# Reading a nanobody interface with PqqA binding protein, mutant by mutant

The surface of PqqA binding protein covered by this nanobody (VHH) was made of helices, neighbouring strands and connecting loops. It mixed nonpolar side chains with charged and hydrogen-bonding groups.

Target sequence: MSLPSLDSVPMLRRGFRFQFEPAQDCHVLLYPEGMVKLNDSAGEILKLVDGRRDVAAIVAALRERFPEVPGIDEDILAFLEVAHAQFWIELQ

Starting nanobody: QLQLVESGGGLVQAGGSLRLSCTASGSTYDMGWFRQGPGKEREFVAFISYEFGITYYADSVKGRFTISRDNAKNTLYLQMNSLKSEDTAVYYCAADVLRFVEDKVWGKGTRVTVSS

A model of the two together, with the target as the first chain:
Amino acid sequence: MSLPSLDSVPMLRRGFRFQFEPAQDCHVLLYPEGMVKLNDSAGEILKLVDGRRDVAAIVAALRERFPEVPGIDEDILAFLEVAHAQFWIELQ
Amino acid sequence: QLQLVESGGGLVQAGGSLRLSCTASGSTYDMGWFRQGPGKEREFVAFISYEFGITYYADSVKGRFTISRDNAKNTLYLQMNSLKSEDTAVYYCAADVLRFVEDKVWGKGTRVTVSS
Repeated sequence: MSLPSLDSVPMLRRGFRFQFEPAQDCHVLLYPEGMVKLNDSAGEILKLVDGRRDVAAIVAALRERFPEVPGIDEDILAFLEVAHAQFWIELQ
Repeated sequence: QLQLVESGGGLVQAGGSLRLSCTASGSTYDMGWFRQGPGKEREFVAFISYEFGITYYADSVKGRFTISRDNAKNTLYLQMNSLKSEDTAVYYCAADVLRFVEDKVWGKGTRVTVSS
């Protein structure tokens, strides 16, 4: 509903596996009924979703890696909102 | 529902240049160019990420091709310079219709023929 708070800790929901799939040449989310092919930005964000670092830490890490990207925090928050709405992740 | 219309293909001599355009009928996220040469499988050419704005190029076109987009016109471009006969192909525009997910819609393609 609202954007995730910077203090929240995203975690992959049970039943989903995140991995790079060489045959698809992209990261994927695997679940019992199928697979979601992720774009590059979603893949980079999900690499940092570990159930331990909060949203602020994820933003800081990606800002460091992509310092030339304006508005990267808005993109990260947008992804976490979509992922939460799709039941890919939980927010603590 | 989303339509992608390519234009700008044609016949050009080796060493020449062409600019391809792809106009989308609605909102798009990640976009890219692919091509299929005679007797070959479709291959990646260039891609531009929506979120991080990062461009990617196949090794075979690096330094010669430039991908760009004009969001005000809903249009993707591919500037192709120093064309070689190996670049002869049908060039397809592709766009993801969902944010964060690879779920591509494809254009009909525009033919590029590079004569030696």

All structures here were computed, so every effect on binding is a prediction rather than a measurement. Residues are numbered sequentially along each chain, without an antibody numbering scheme.

At the start, the binder met the target mainly through E51, F52 and I54 in its second binding loop (CDR2) and R99 to E102 in its third (CDR3). Each mutant was made from, and compared with, the best design so far, called the reference. Mutations always refer to the binder.

## 1. F52V and F100H

Together, F52V and F100H sent computed binding sharply down. F52 had rested against target S41, F66, V69 and I72, while F100 had covered target A42, A78, F79 and V82. The mutant could not be placed reliably on the target. A smaller valine and a more polar histidine probably suited these largely nonpolar patches poorly, although their effects could not be separated.

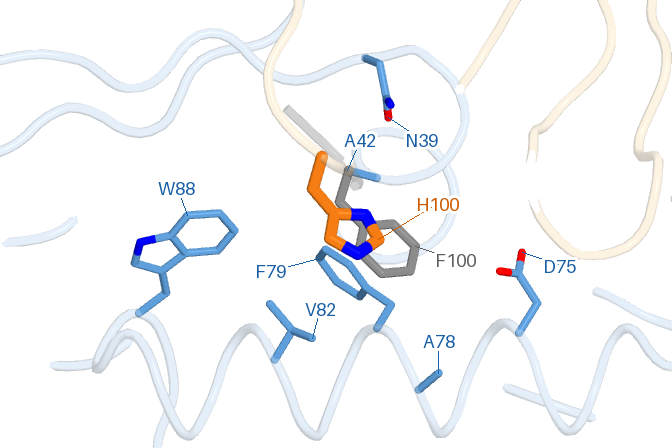
F100H near target N39, A78, F79 and V82, with the old side chain gray, the new one orange and target residues blue. The close-ups each come from a single predicted structure, whose polar contacts are dashed; the text goes by what most predictions agree on, which may be fewer bonds.

## 2. F52V, I54V and Y56A

The mutant carrying F52V, I54V and Y56A ranked far lower. F52 and I54 had shared target F66, whereas Y56 had only grazed target D40. All three side chains shrank, and no dependable binding pose emerged. Lost packing around CDR2 was a plausible cause.

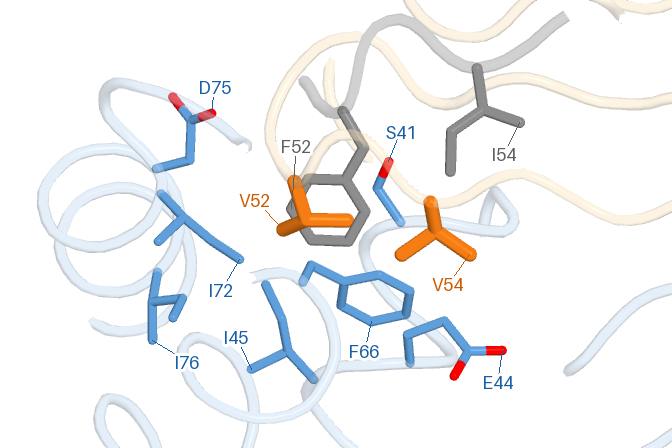
F52V and I54V beside target S41, E44, F66 and I72.

## 3. F52R

With F52R alone, predicted affinity fell steeply. A flexible, charged side chain replaced the ring lying against target F66, V69 and I72, and the modelled complex became uncertain. This single mutation suggested that the patch favored a hydrophobic partner, since burying a charge is costly.

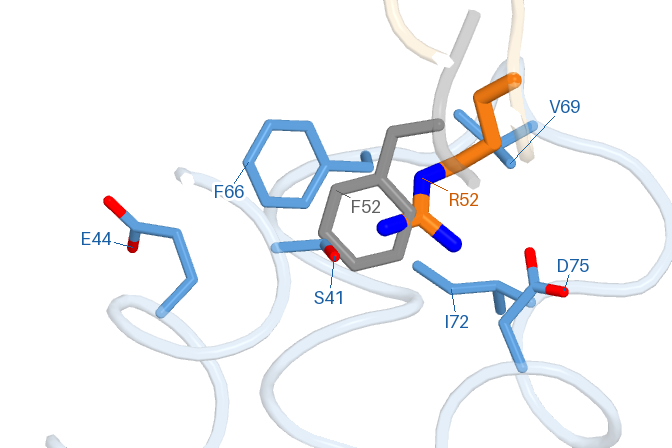
F52R, laid onto the reference pose, near target S41, F66, V69 and I72.

## 4. V101Y

With V101Y, predicted affinity rose steeply. Tyrosine touched the same target residues as valine, V36 on a strand and W88 in a loop, but its broad ring may have covered them more fully.

Contacts also shifted elsewhere. Binder D30 moved its hydrogen bond from target N39 to the backbone of target D40, and binder F52 traded target V69 for E44. This mutant became the reference.

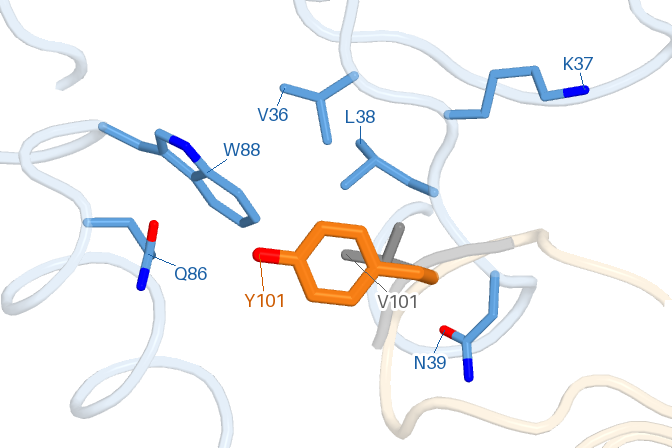
V101Y beside target V36, K37 and W88.

## 5. E51Y

E51Y was predicted to impair binding severely. The glutamate had hydrogen-bonded to target N39 and S41, where a loop leads into a helix. No trustworthy pose was found with tyrosine, whose bulky ring probably could not reproduce the carboxylate's bonding geometry.

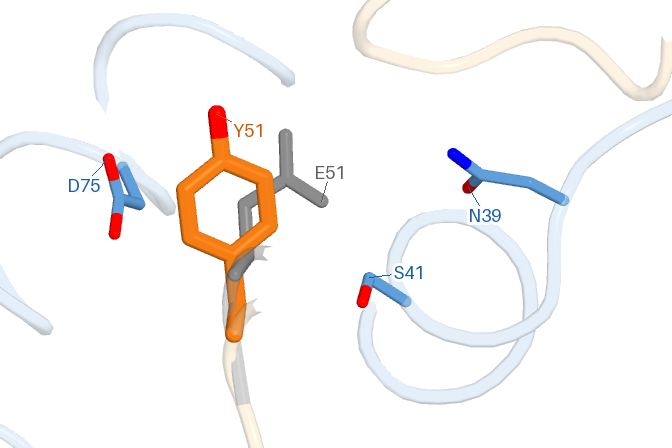
E51Y near target N39, S41 and D75.

## 6. E51N and F100N

Pairing E51N with F100N gave a large predicted loss. Asparagine shortened the side chain that had reached target N39 and S41, and also replaced the ring on target A78, F79 and V82 with a small polar group. Either could have mattered, and the mutant's placement was too uncertain to tell.

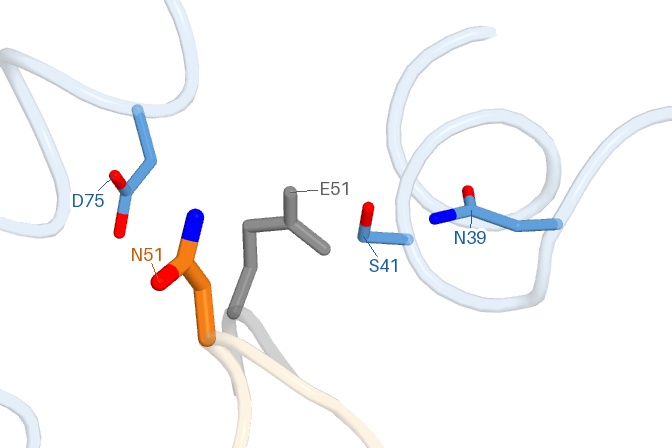
E51N, superimposed on the reference pose, with target N39, S41 and D75.

## 7. S49G, I54K and Y101I

The combination of S49G, I54K and Y101I ranked higher. K54 kept the contact with target F66 and added a salt bridge to target E44, despite lying near the target's positive K47 and R65. Lysine can serve both roles because its charge sits at the end of a hydrocarbon chain.

G49 gave up most of the contact with target D40, and I101 kept target W88 but lost V36. The salt bridge may have outweighed these losses, though no mutation was tested alone. All three entered the reference.

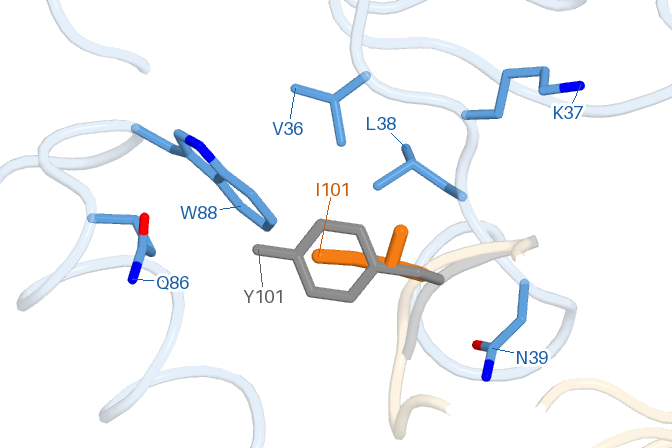
Y101I beside target V36, K37 and W88.

## 8. E51F, K54S and E102R

Computed binding went far down with E51F, K54S and E102R. F51 still lay against target S41 and D75 but lacked the hydrogen bond to S41, and S54 lost the salt bridge to target E44. R102 gave up a salt bridge to target K37 while reaching target D25 and C26. The lost polar pairings offered a likely explanation, without singling out one mutation.

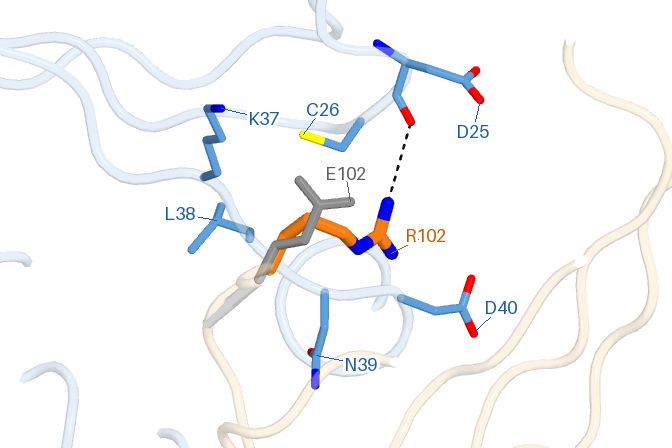
E102R near target D25, C26 and K37.

## 9. E51V and I101E

E51V plus I101E produced a large predicted loss. V51 preserved the packing on target S41 and D75 but not the hydrogen bond. E101 touched target V36 and W88, as tyrosine once had, yet brought a charge to those nonpolar side chains. Keeping the same neighbours apparently counted for little when the chemistry did not match.

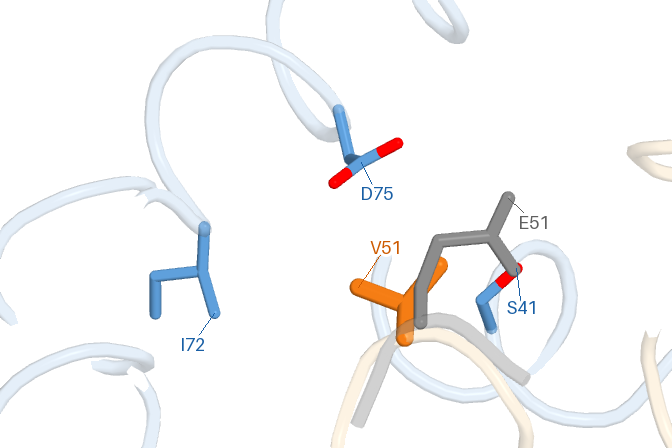
E51V beside target S41, I72 and D75.

## 10. F100V, I101L and E102D

Predicted affinity fell sharply after F100V, I101L and E102D. This part of CDR3 had formed backbone hydrogen bonds with target K37 and N39, and the mutant had no convincing pose. Although two of the mutations were conservative, valine removed an aromatic ring and aspartate shortened the acid that had paired with target K37. Either might have unsettled the loop.

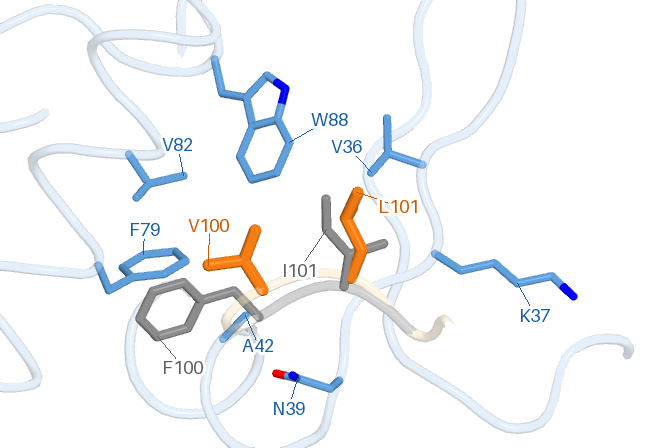
F100V and I101L near target V36, F79, V82 and W88.

## 11. F52I, K54D and E102A

The mutant with F52I, K54D and E102A ranked far below the reference. It lost the ring lying among target I45, F66 and I72, along with the binder's partners for the salt bridges to target E44 and K37. D54 might also have been repelled by target E44, but the model was too uncertain to show new contacts.

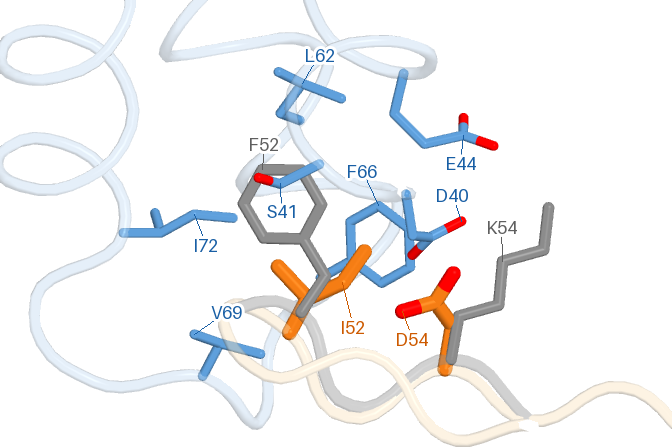
F52I and K54D, overlaid on the reference pose, near target E44, F66 and I72.

## 12. F100E

On its own, F100E was predicted to impair binding greatly. Phenylalanine had covered the helical patch formed by target A78, F79 and V82, and glutamate yielded no reliable complex. That nonpolar surface presumably offered nothing to repay the cost of stripping water from a carboxylate.

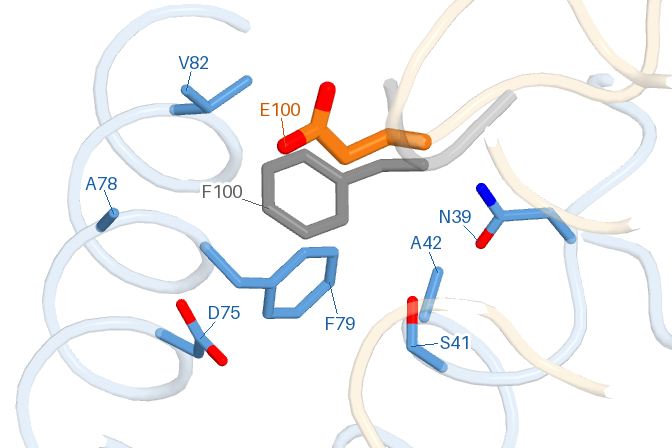
F100E beside target D75, A78, F79 and V82.

## 13. E51I, F100V and I101F

A large predicted loss followed E51I, F100V and I101F. Isoleucine had no side-chain group to hydrogen-bond with target S41, and valine offered less surface to target F79 and V82. The pose was unresolved, and any benefit from a ring at binder position 101 evidently failed to compensate.

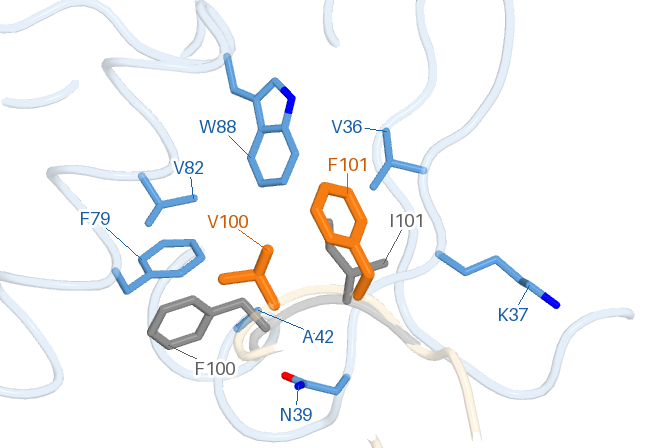
F100V and I101F near target V36, F79, V82 and W88.

## 14. Y56L and F100M

Y56L and F100M drove computed binding far down. In the reference, Y56 hydrogen-bonded to target D40, which a leucine side chain cannot do. Methionine kept binder position 100 hydrophobic but lacked a flat, rigid ring. Shape may therefore have mattered, though two mutations and a doubtful pose left the cause open.

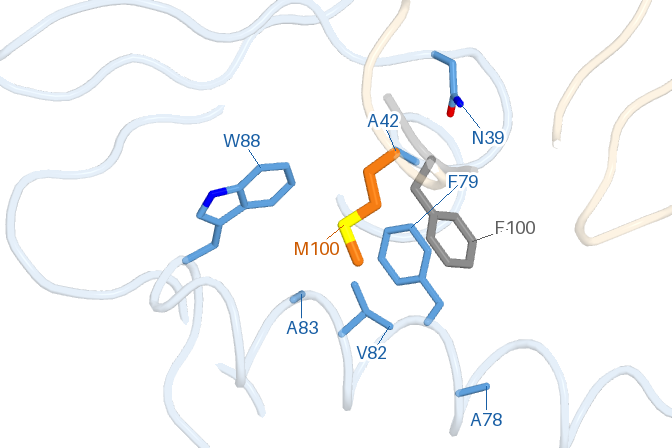
F100M beside target A42, A78, F79 and V82.

## 15. I101Y and E102R

I101Y and E102R together gave a predicted gain. Y101 regained target V36 alongside W88. R102 lost the salt bridge to target K37 but kept the backbone hydrogen bond and packing there, and added contact with target C26. Binder E51 also recovered its hydrogen bond to target N39.

Broader coverage of the strands may have helped. The result also suggested that E102R was not the main problem in mutant 8. Both mutations were carried into the reference.

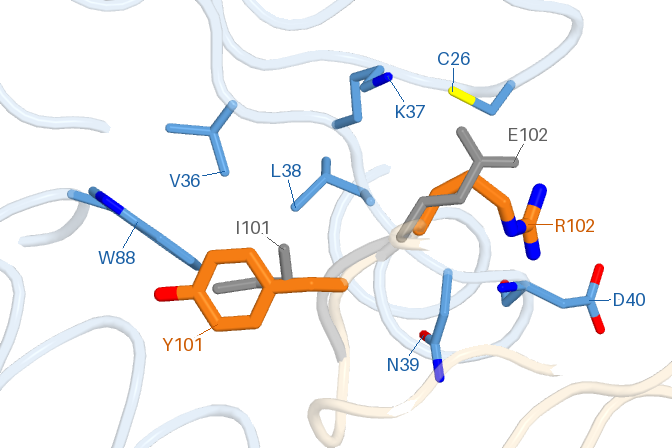
E102R and I101Y near target C26, V36, K37 and W88.

## 16. K54S and Y101I

Predicted affinity fell with K54S and Y101I. Serine hydrogen-bonded to target D40 but gave up the salt bridge to target E44 and the contact with F66. Isoleucine again left target V36 uncovered. Both changes could have contributed, consistent with mutant 7 having gained despite Y101I.

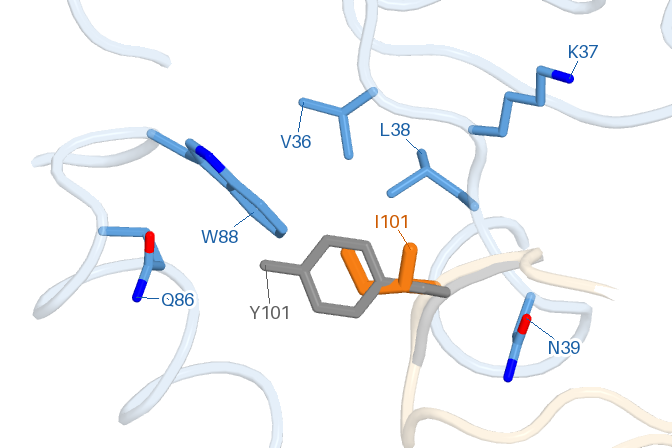
Y101I with target V36, Q86 and W88.

## 17. F100Y and R102Y

The F100Y and R102Y mutant ranked much lower. Both positions kept their backbone hydrogen bonds. Y100 lost target A78, Y102 added target L38, and binder E51 lost its bond to target N39. The extra hydroxyl at position 100 may have suited the nonpolar patch poorly, but these modest contact changes did not explain so large a drop.

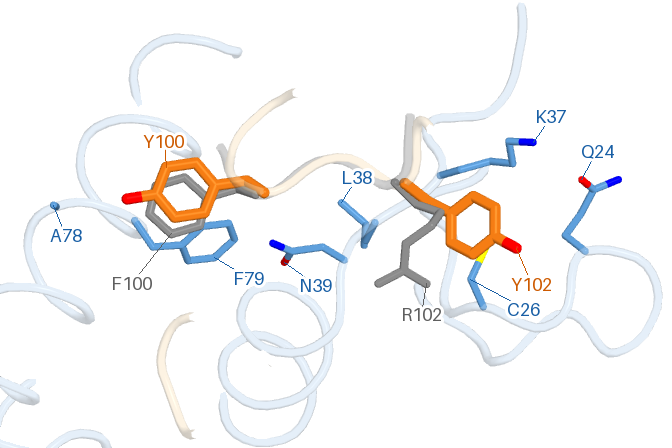
F100Y and R102Y near target C26, K37, L38, A78 and F79.

## The highest-ranked design

Mutant 15 was the best overall, with predicted binding far above that of the start. It differed from the starting nanobody by S49G, I54K, V101Y and E102R.

Final sequence: QLQLVESGGGLVQAGGSLRLSCTASGSTYDMGWFRQGPGKEREFVAFIGYEFGKTYYADSVKGRFTISRDNAKNTLYLQMNSLKSEDTAVYYCAADVLRFYRDKVWGKGTRVTVSS

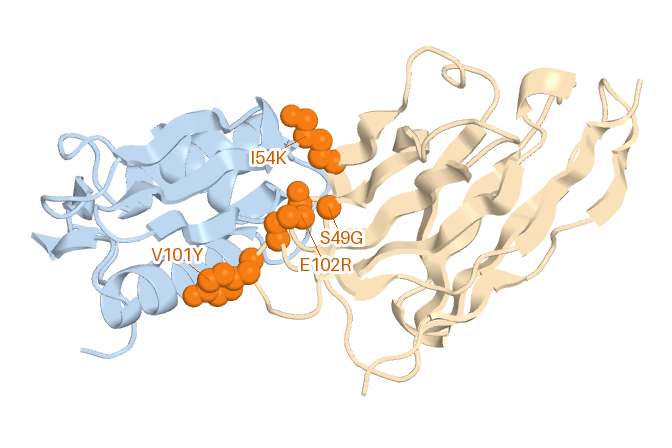
The whole final complex, with the target pale blue, the binder pale orange and side chains that differ from the start as orange spheres.

## What this target wants from a binder

The predictions favored three aromatic binder residues: F52 against target I45, L62, F66 and I72; F100 against target A78, F79 and V82; and Y101 across target V36 and W88. Tyrosine in place of valine at 101 was the only gain traced to a single mutation.

Around these, the predictions favored glutamate at binder position 51, hydrogen-bonded to target N39 and S41, and, less certainly, lysine at 54, paired with target E44. Binder D30 and Y56 hydrogen-bonded to target D40, and binder R99 paired with target D75, though none was tested alone. The backbone at binder positions 100 and 102 bonded to target N39 and K37, and position 102 did not need to be acidic.

The changes to avoid were charge at binder position 52 or 100 and tyrosine at 51, each a large predicted loss by itself. More broadly, every mutant that replaced E51, F52 or F100 ranked far lower, so the predictions favored keeping all three.